# Editing a nanobody against methyltransferase type 11

Target, methyltransferase type 11: MVVEVFKTNVHKEADKNYVIAVIQSQFPHYKVNFDLEDCDKILRVEGVELEAKNIIDYVNCLGYLCIALE

Starting nanobody, numbered sequentially along its chain: QVQLVETGGGLVQAGGSLRLSCVASGGTFRILPPGWFRQAPGKERDFVAGIVLSNGSTYYQDSVKGRFTISRDNAKNTVYLQMNSLKPEDTAVYYCKAVENSSPSDVDFGSVWGRGTLVTVSS

Co-folded model of the target and the binder:
Amino acid sequence: MVVEVFKTNVHKEADKNYVIAVIQSQFPHYKVNFDLEDCDKILRVEGVELEAKNIIDYVNCLGYLCIALE
Amino acid sequence: QVQLVETGGGLVQAGGSLRLSCVASGGTFRILPPGWFRQAPGKERDFVAGIVLSNGSTYYQDSVKGRFTISRDNAKNTVYLQMNSLKPEDTAVYYCKAVENSSPSDVDFGSVWGRGTLVTVSS
């Protein structure tokens, strides 16, 4: 089980819901949520054999910034 | 390689309606959902509406919910945005977006934007 966290520029609830839906359509078994109250608009993804690069690529392709946090 | 062309923009009075089309050519949309974005002068590109192709679920920015409807015609590789009850603040260049590749690990993985279609809503 791997957890990855990302800084994003996703500010609004509608954008969040859209991004979550897209990630889950590709990775149905991942747990995905945002902390929009955080100044970094934190995206958290939890799953088996999760690779941060794949999440970054999908989020960037939707038109949003996504940077992995250590 | 997929190319996207937006049509249907124009000048309309407040309270009016427009229907935007996004036609894909040179391929088919992948699994990822096509979406509509808009950019007003001096602002960042903003999410408007999206549709998840696998189950038909739709998502809307709060400012357009109830006024705009996204839909898809699978046979024509076309995504539509029906815009009703238009307001001056809806004035922007509208873009459609899709992903042309099947996997993020593919070196050709990337998103596709159309050229945009201008919508001007006069008061």

All structures and binding outcomes here were predicted by computer, and none was measured experimentally.

1. According to the prediction, I31L+G35R made the binder far worse at holding the target than the starting design, the first parent sequence. In CDR1, Ile31 had made no lasting contact and Gly35 had only grazed target Tyr18. The mutant could not be placed reliably on the target. Glycine has no side chain, so a long, charged arginine may have crowded the site, though the two edits were not separated.

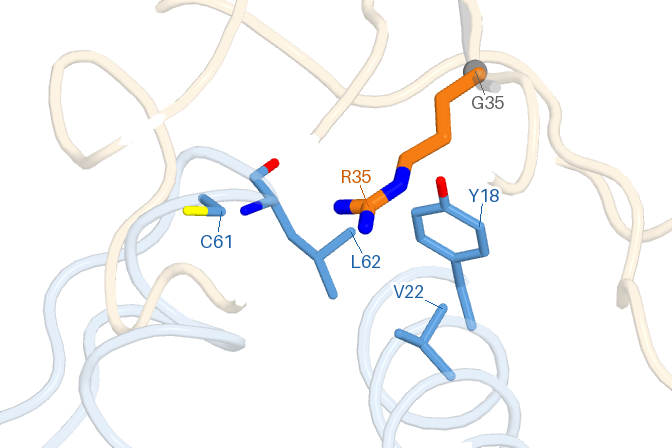
G35R near target Tyr18, Val22, Cys61 and Leu62, with the old side chain in gray, the new one in orange and target residues in blue. Each close-up shows one of several predicted models, with close polar atoms joined by dashes; the description keeps to bonds found in a majority of the models.

2. I31S+L32V left the predicted hold on the target looser than that of the parent sequence. Neither CDR1 residue had touched the target consistently, and the mutant had no dependable pose, so the contacts did not explain the loss. Shrinking neighboring hydrophobic side chains may have altered the loop's shape.

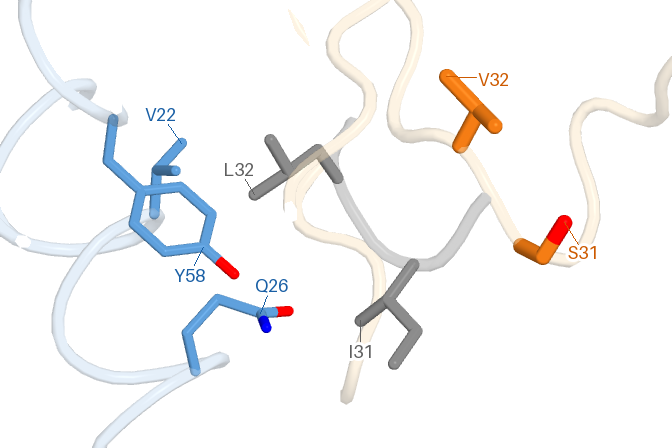
I31S+L32V near target Val22, Gln26 and Tyr58.

3. With V52I+N101L, predicted target engagement improved, and this mutant became the parent sequence. In CDR2, Val52 had only brushed target Ala21 and Ser25, whereas Ile52, one carbon larger, packed against Ala21 and Val22. CDR3 position 101 made no stable contact before or after, and binder Pro104 lost its packing on target Tyr58. A closer fit to the hydrophobic helix surface was a plausible cause, but neither edit was tested alone.

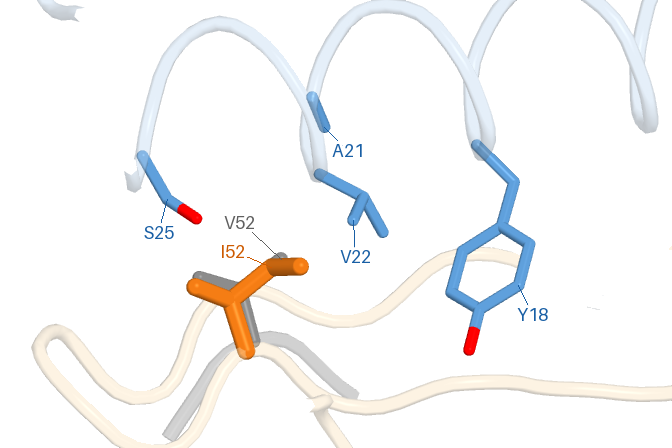
V52I beside target Tyr18, Ala21, Val22 and Ser25.

4. K97S+V107T was predicted to bind more tightly than the parent sequence, and both edits were carried forward. Both CDR3 residues had rested on target Cys61. Afterwards, Ser97 had no persistent contact and Thr107 lay at the edge of target Asn54. Binder Phe37, in the framework, gained packing on target Tyr64, while binder Pro33 lost a backbone hydrogen bond to target Tyr18 and binder Phe47 left target Ala14. The interface may have settled differently once the long lysine was gone.

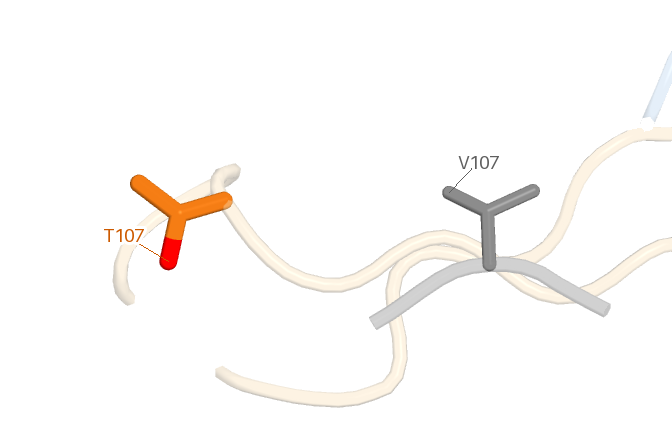
V107T, with no target residue close enough to be drawn.

5. Y59S+V99E was a large setback in predicted binding. Tyr59 in CDR2 had packed against target Asn17, Tyr18 and Ala21, and Val99 in CDR3 against target Tyr58, Cys61 and Leu62. No reliable pose emerged. Serine removed a broad aromatic surface, and glutamate brought charge to a largely nonpolar patch where shedding water would be costly. Either could have been responsible.

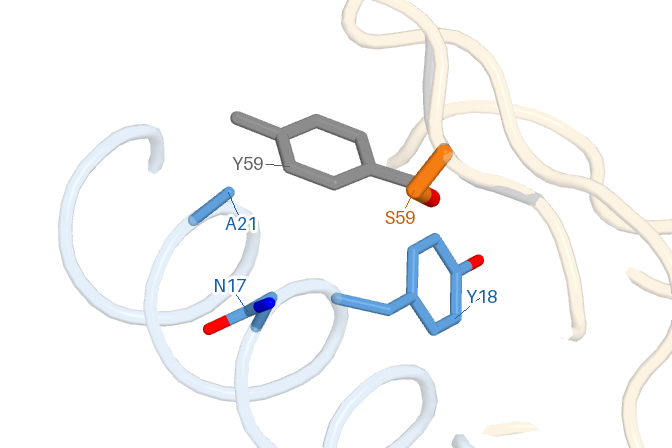
Y59S beside target Asn17, Tyr18 and Ala21.

6. In the model, L32I+I51Y made the binder much worse at holding the target. Leu32 in CDR1 had lightly touched target Gln26 and Tyr58, and Ile51 in CDR2 had skimmed target Tyr18. The mutant's placement was uncertain, and such slight contacts did not account for so large a loss. Branching nearer the backbone at 32, or a bulky ring at 51, might have disturbed the binder's own packing.

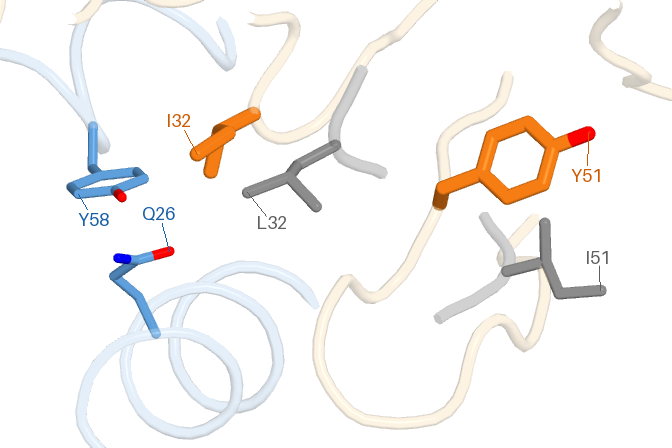
L32I+I51Y, shown with target Gln26 and Tyr58.

7. I52Y+V99W left the computed hold far looser than that of the parent sequence. Binder Ile52 had fitted against target Ala21 and Val22, and binder Val99 against target Tyr58, Cys61 and Leu62. With large rings at both positions, the model found no convincing pose. These sites were already in close contact, so at least one probably lacked room for the extra volume.

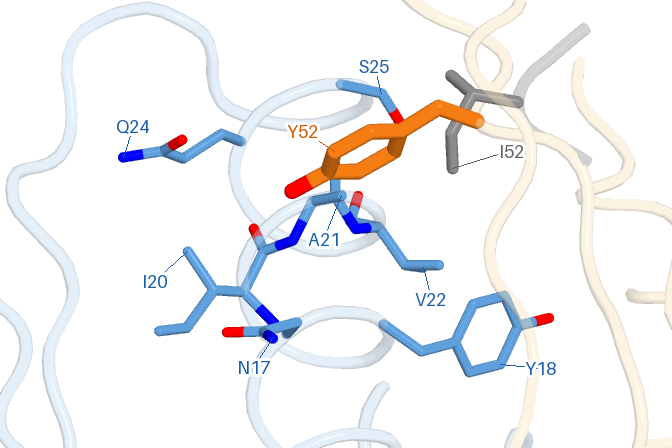
I52Y among target Asn17, Tyr18, Ile20, Ala21, Val22, Gln24 and Ser25.

8. With G35R+S54A, predicted engagement fell sharply. Binder Gly35 had sat at the margin of target Tyr18, and Ser54 in CDR2 at the margin of target Ser25. The mutant could not be positioned with confidence. Arg35 had now accompanied a large loss with different partner edits, which made its bulk and charge the likelier culprit without isolating it.

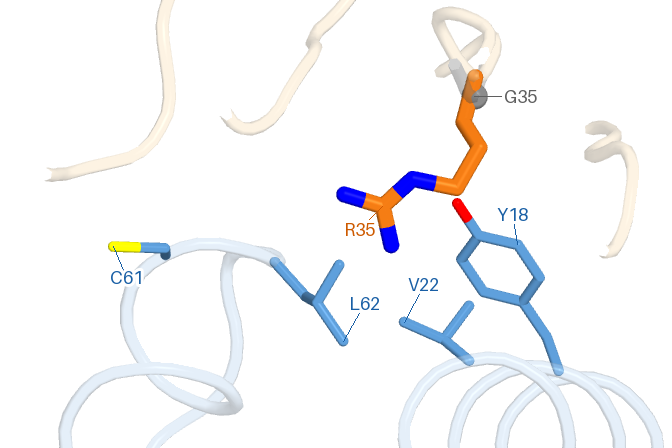
G35R near target Tyr18, Val22, Cys61 and Leu62.

9. S97K was expected to bind more loosely than the parent sequence. Ser97 in CDR3 had made no lasting contact, while the restored lysine formed a hydrogen bond to the backbone of target Cys61. This single edit showed that a new hydrogen bond need not improve a design. Confining a flexible, charged side chain may have cost more than the bond returned. The result also suggested that K97S had contributed to the gain in mutant 4.

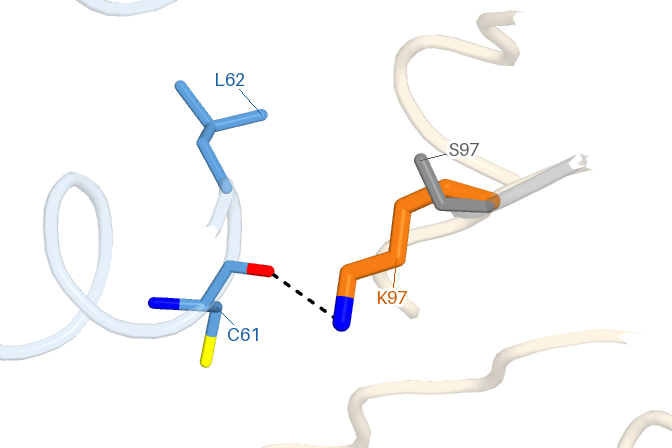
S97K beside target Cys61 and Leu62.

10. R30V+Y59Q amounted to a major predicted setback. Arg30 in CDR1 had only grazed target Gln26, whereas binder Tyr59 had covered target Asn17, Tyr18 and Ala21. The mutant yielded no trustworthy pose. Glutamine is polar and fairly long but lacks tyrosine's rigid, flat face, so lost packing at 59 was a reasonable explanation, although R30V may have contributed.

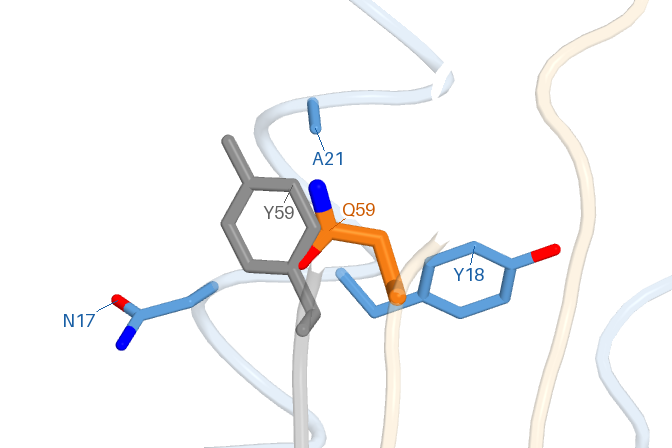
Y59Q beside target Asn17, Tyr18 and Ala21.

11. According to the prediction, Y59G+F109W made the binder far worse at holding the target. Binder Tyr59 had lain on target Asn17, Tyr18 and Ala21, and Phe109 in CDR3 on target Tyr58. No binding arrangement was well supported. Glycine removed one ring entirely while tryptophan enlarged the other, so the mutant may have suffered from a gap, a clash or both.

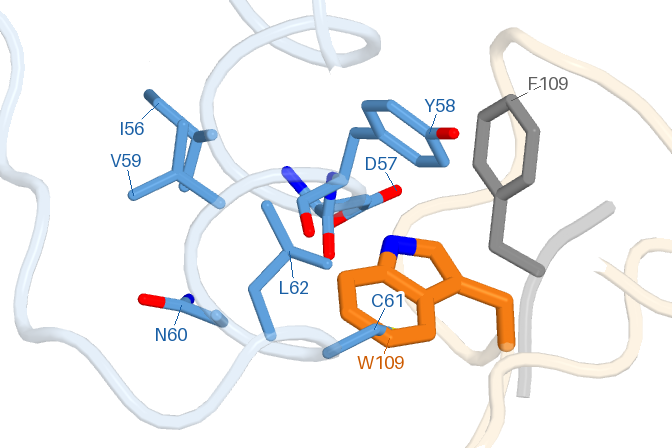
F109W near target Ile56, Asp57, Tyr58, Val59, Asn60, Cys61 and Leu62.

12. Y59W+F109R left the modelled hold much looser than that of the parent sequence. The same binder rings were replaced, Tyr59 against target Asn17, Tyr18 and Ala21 and Phe109 against target Tyr58, and again the pose was unresolved. Tryptophan kept position 59 aromatic but changed its shape, while arginine put a charge in place of a hydrophobic ring. Every replacement of Tyr59 had fared badly, hinting at a specific fit, but each had come with another edit.

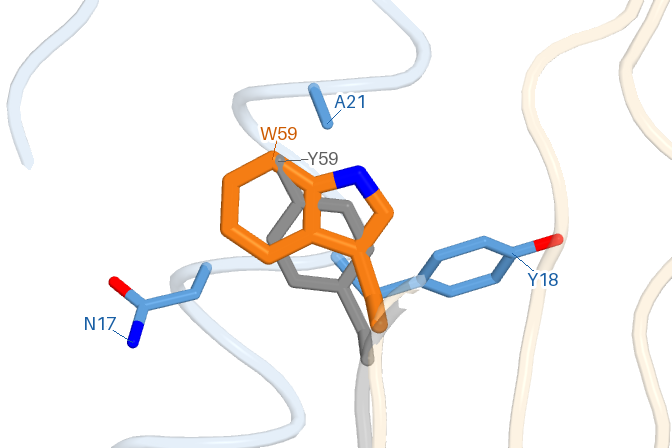
Y59W beside target Asn17, Tyr18 and Ala21.

13. With F29S+G110A, predicted engagement rose, and the mutant became the new parent sequence. CDR1 position 29 had no consistent target contact as either residue, and CDR3 position 110 only brushed target Cys61 before and after. The contacts therefore did not explain the gain. Alanine might have stiffened CDR3, or serine might have suited CDR1 better than a large hydrophobic ring.

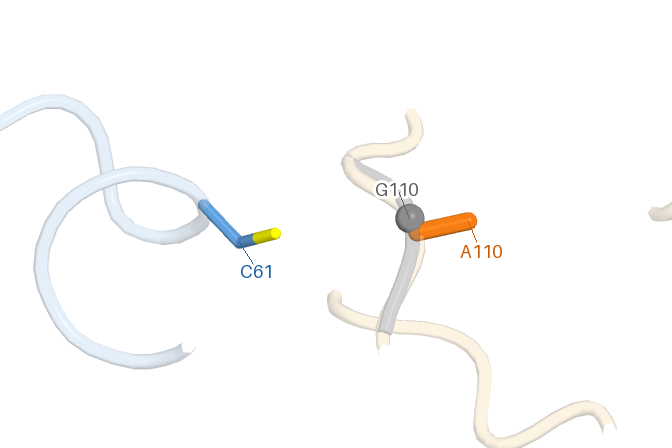
G110A beside target Cys61.

14. L101E was predicted to bind far more loosely than the parent sequence. Both leucine and glutamate at this CDR3 position made only glancing contact with target Gln26, but binder Phe109 lost its packing on target Asp57. The effect was probably indirect, with the negative charge unsettling the loop near an acidic target residue. A position with little contact of its own could evidently still matter greatly.

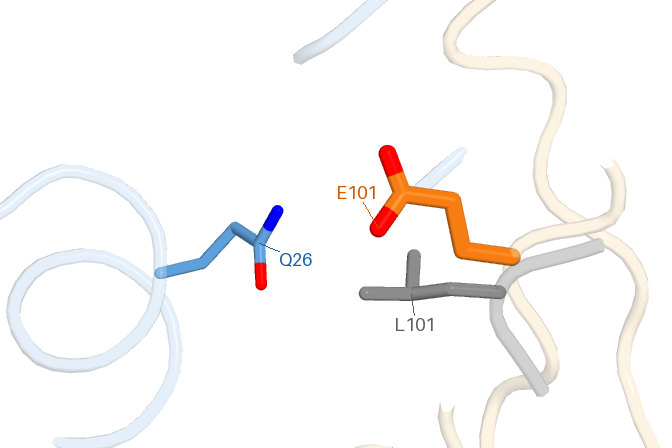
L101E beside target Gln26.

15. P33V was a predicted improvement and was kept in the parent sequence. Pro33 in CDR1 had packed on target Val22, whereas Val33 reached Tyr18 and Leu62 as well. Binder Ile52 also gained packing on target Ser25. Valine's branched, nonpolar side chain appeared to fill the space among these helical residues better than proline's ring, and freeing the backbone from that ring may have helped.

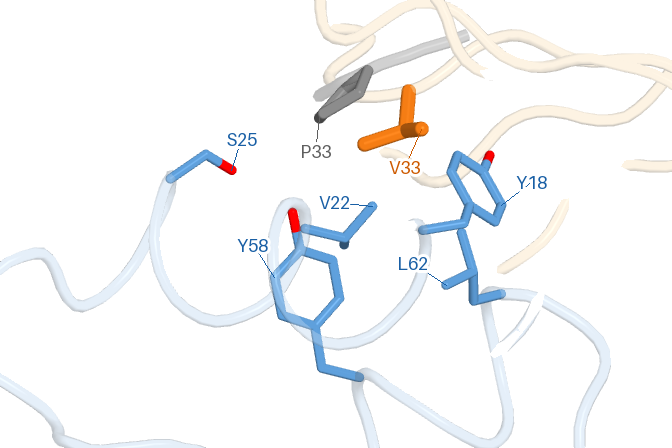
P33V among target Tyr18, Val22, Ser25, Tyr58 and Leu62.

16. By the model's estimate, F109D made the binder much worse at holding the target. Phe109 in CDR3 had by now packed against target Gln26, Phe27, Asp57 and Tyr58, while Asp109 made no stable contact and the pose shifted. Binder Leu32, Val33 and Ile52 lost their packing on target Tyr58, Leu62 and Ser25, respectively. Binder Leu101 gained packing and a backbone hydrogen bond with target Tyr58, which did not compensate. The ring had probably anchored the loop, and aspartate may also have been repelled by target Asp57.

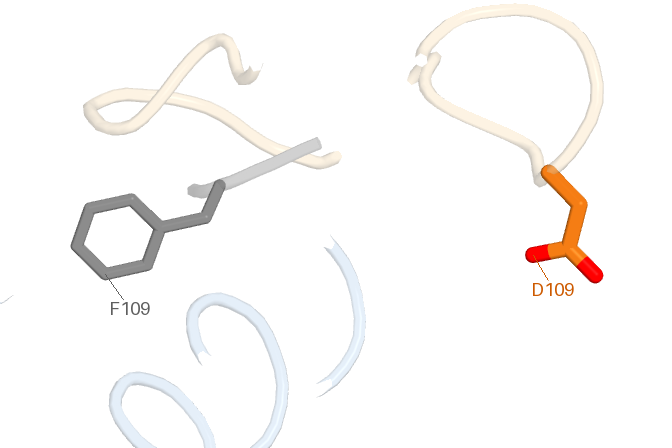
F109D, with no target residue near enough to be shown.

17. S111A left the predicted hold about as it was, and the parent sequence was retained. Serine and alanine at this CDR3 position both packed on target Cys61. The hydroxyl group thus seemed dispensable, with either small side chain supplying the contact.

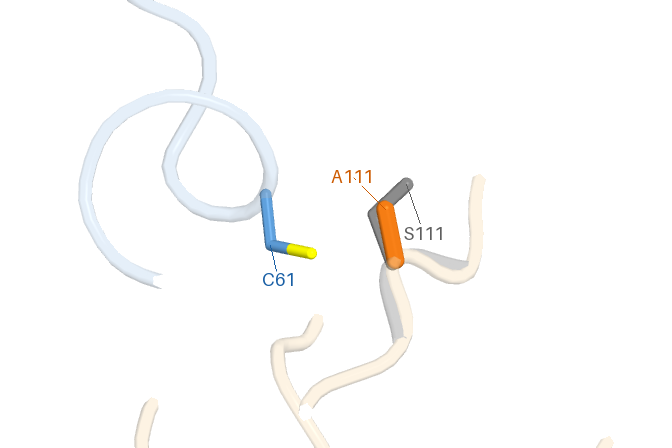
S111A beside target Cys61.

The best design overall was mutant 15, which carried F29S+P33V+V52I+K97S+N101L+V107T+G110A. It was predicted to bind far better than the starting design, with a confidently modelled interface.

Final sequence: QVQLVETGGGLVQAGGSLRLSCVASGGTSRILVPGWFRQAPGKERDFVAGIILSNGSTYYQDSVKGRFTISRDNAKNTVYLQMNSLKPEDTAVYYCSAVELSSPSDTDFASVWGRGTLVTVSS

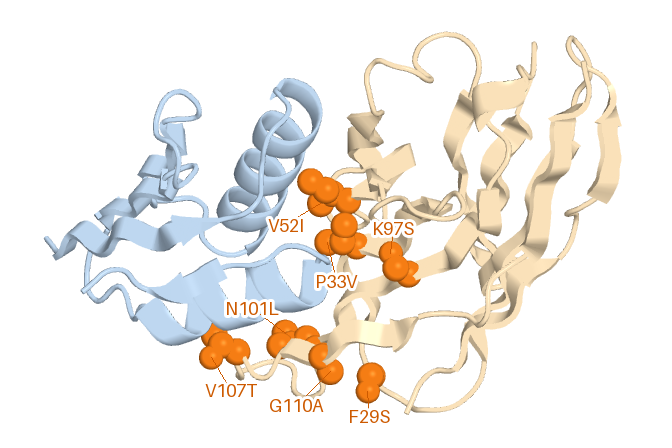
The whole final complex, with the target in pale blue, the binder in pale orange and side chains that differ from the start as orange spheres.

For this target, the predictions favored closely fitted hydrophobic packing against a helical surface. Medium-sized, branched side chains suited binder positions 33, 52 and 99: Val33 on target Tyr18, Val22 and Leu62, Ile52 on Ala21, Val22 and Ser25, and Val99 on Tyr58, Cys61 and Leu62. Binder Leu32 added packing on target Tyr58. Aromatic rings were favored at binder Tyr59, over target Asn17, Tyr18 and Ala21, and at binder Phe109, against target Gln26, Phe27, Asp57 and Tyr58. Small residues served at binder positions 35, 97, 110 and 111.

The framework also took part, with binder Phe37 packing on target Tyr64 and binder Phe47 on target Asp15 and Tyr18. Hydrogen bonds joined binder Arg45 to the target Gly63 backbone, binder Gln61 to target Asp15, and, in CDR3, binder Thr107 to target Asn54.

Single edits gave the clearest predictions of what to avoid: an acidic residue at binder position 101 or 109, lysine at 97 despite its hydrogen bond, and proline in place of Val33. Paired edits argued less directly against arginine at 35, any replacement of Tyr59, charge at 99, and bulky rings at 51, 52 or 99.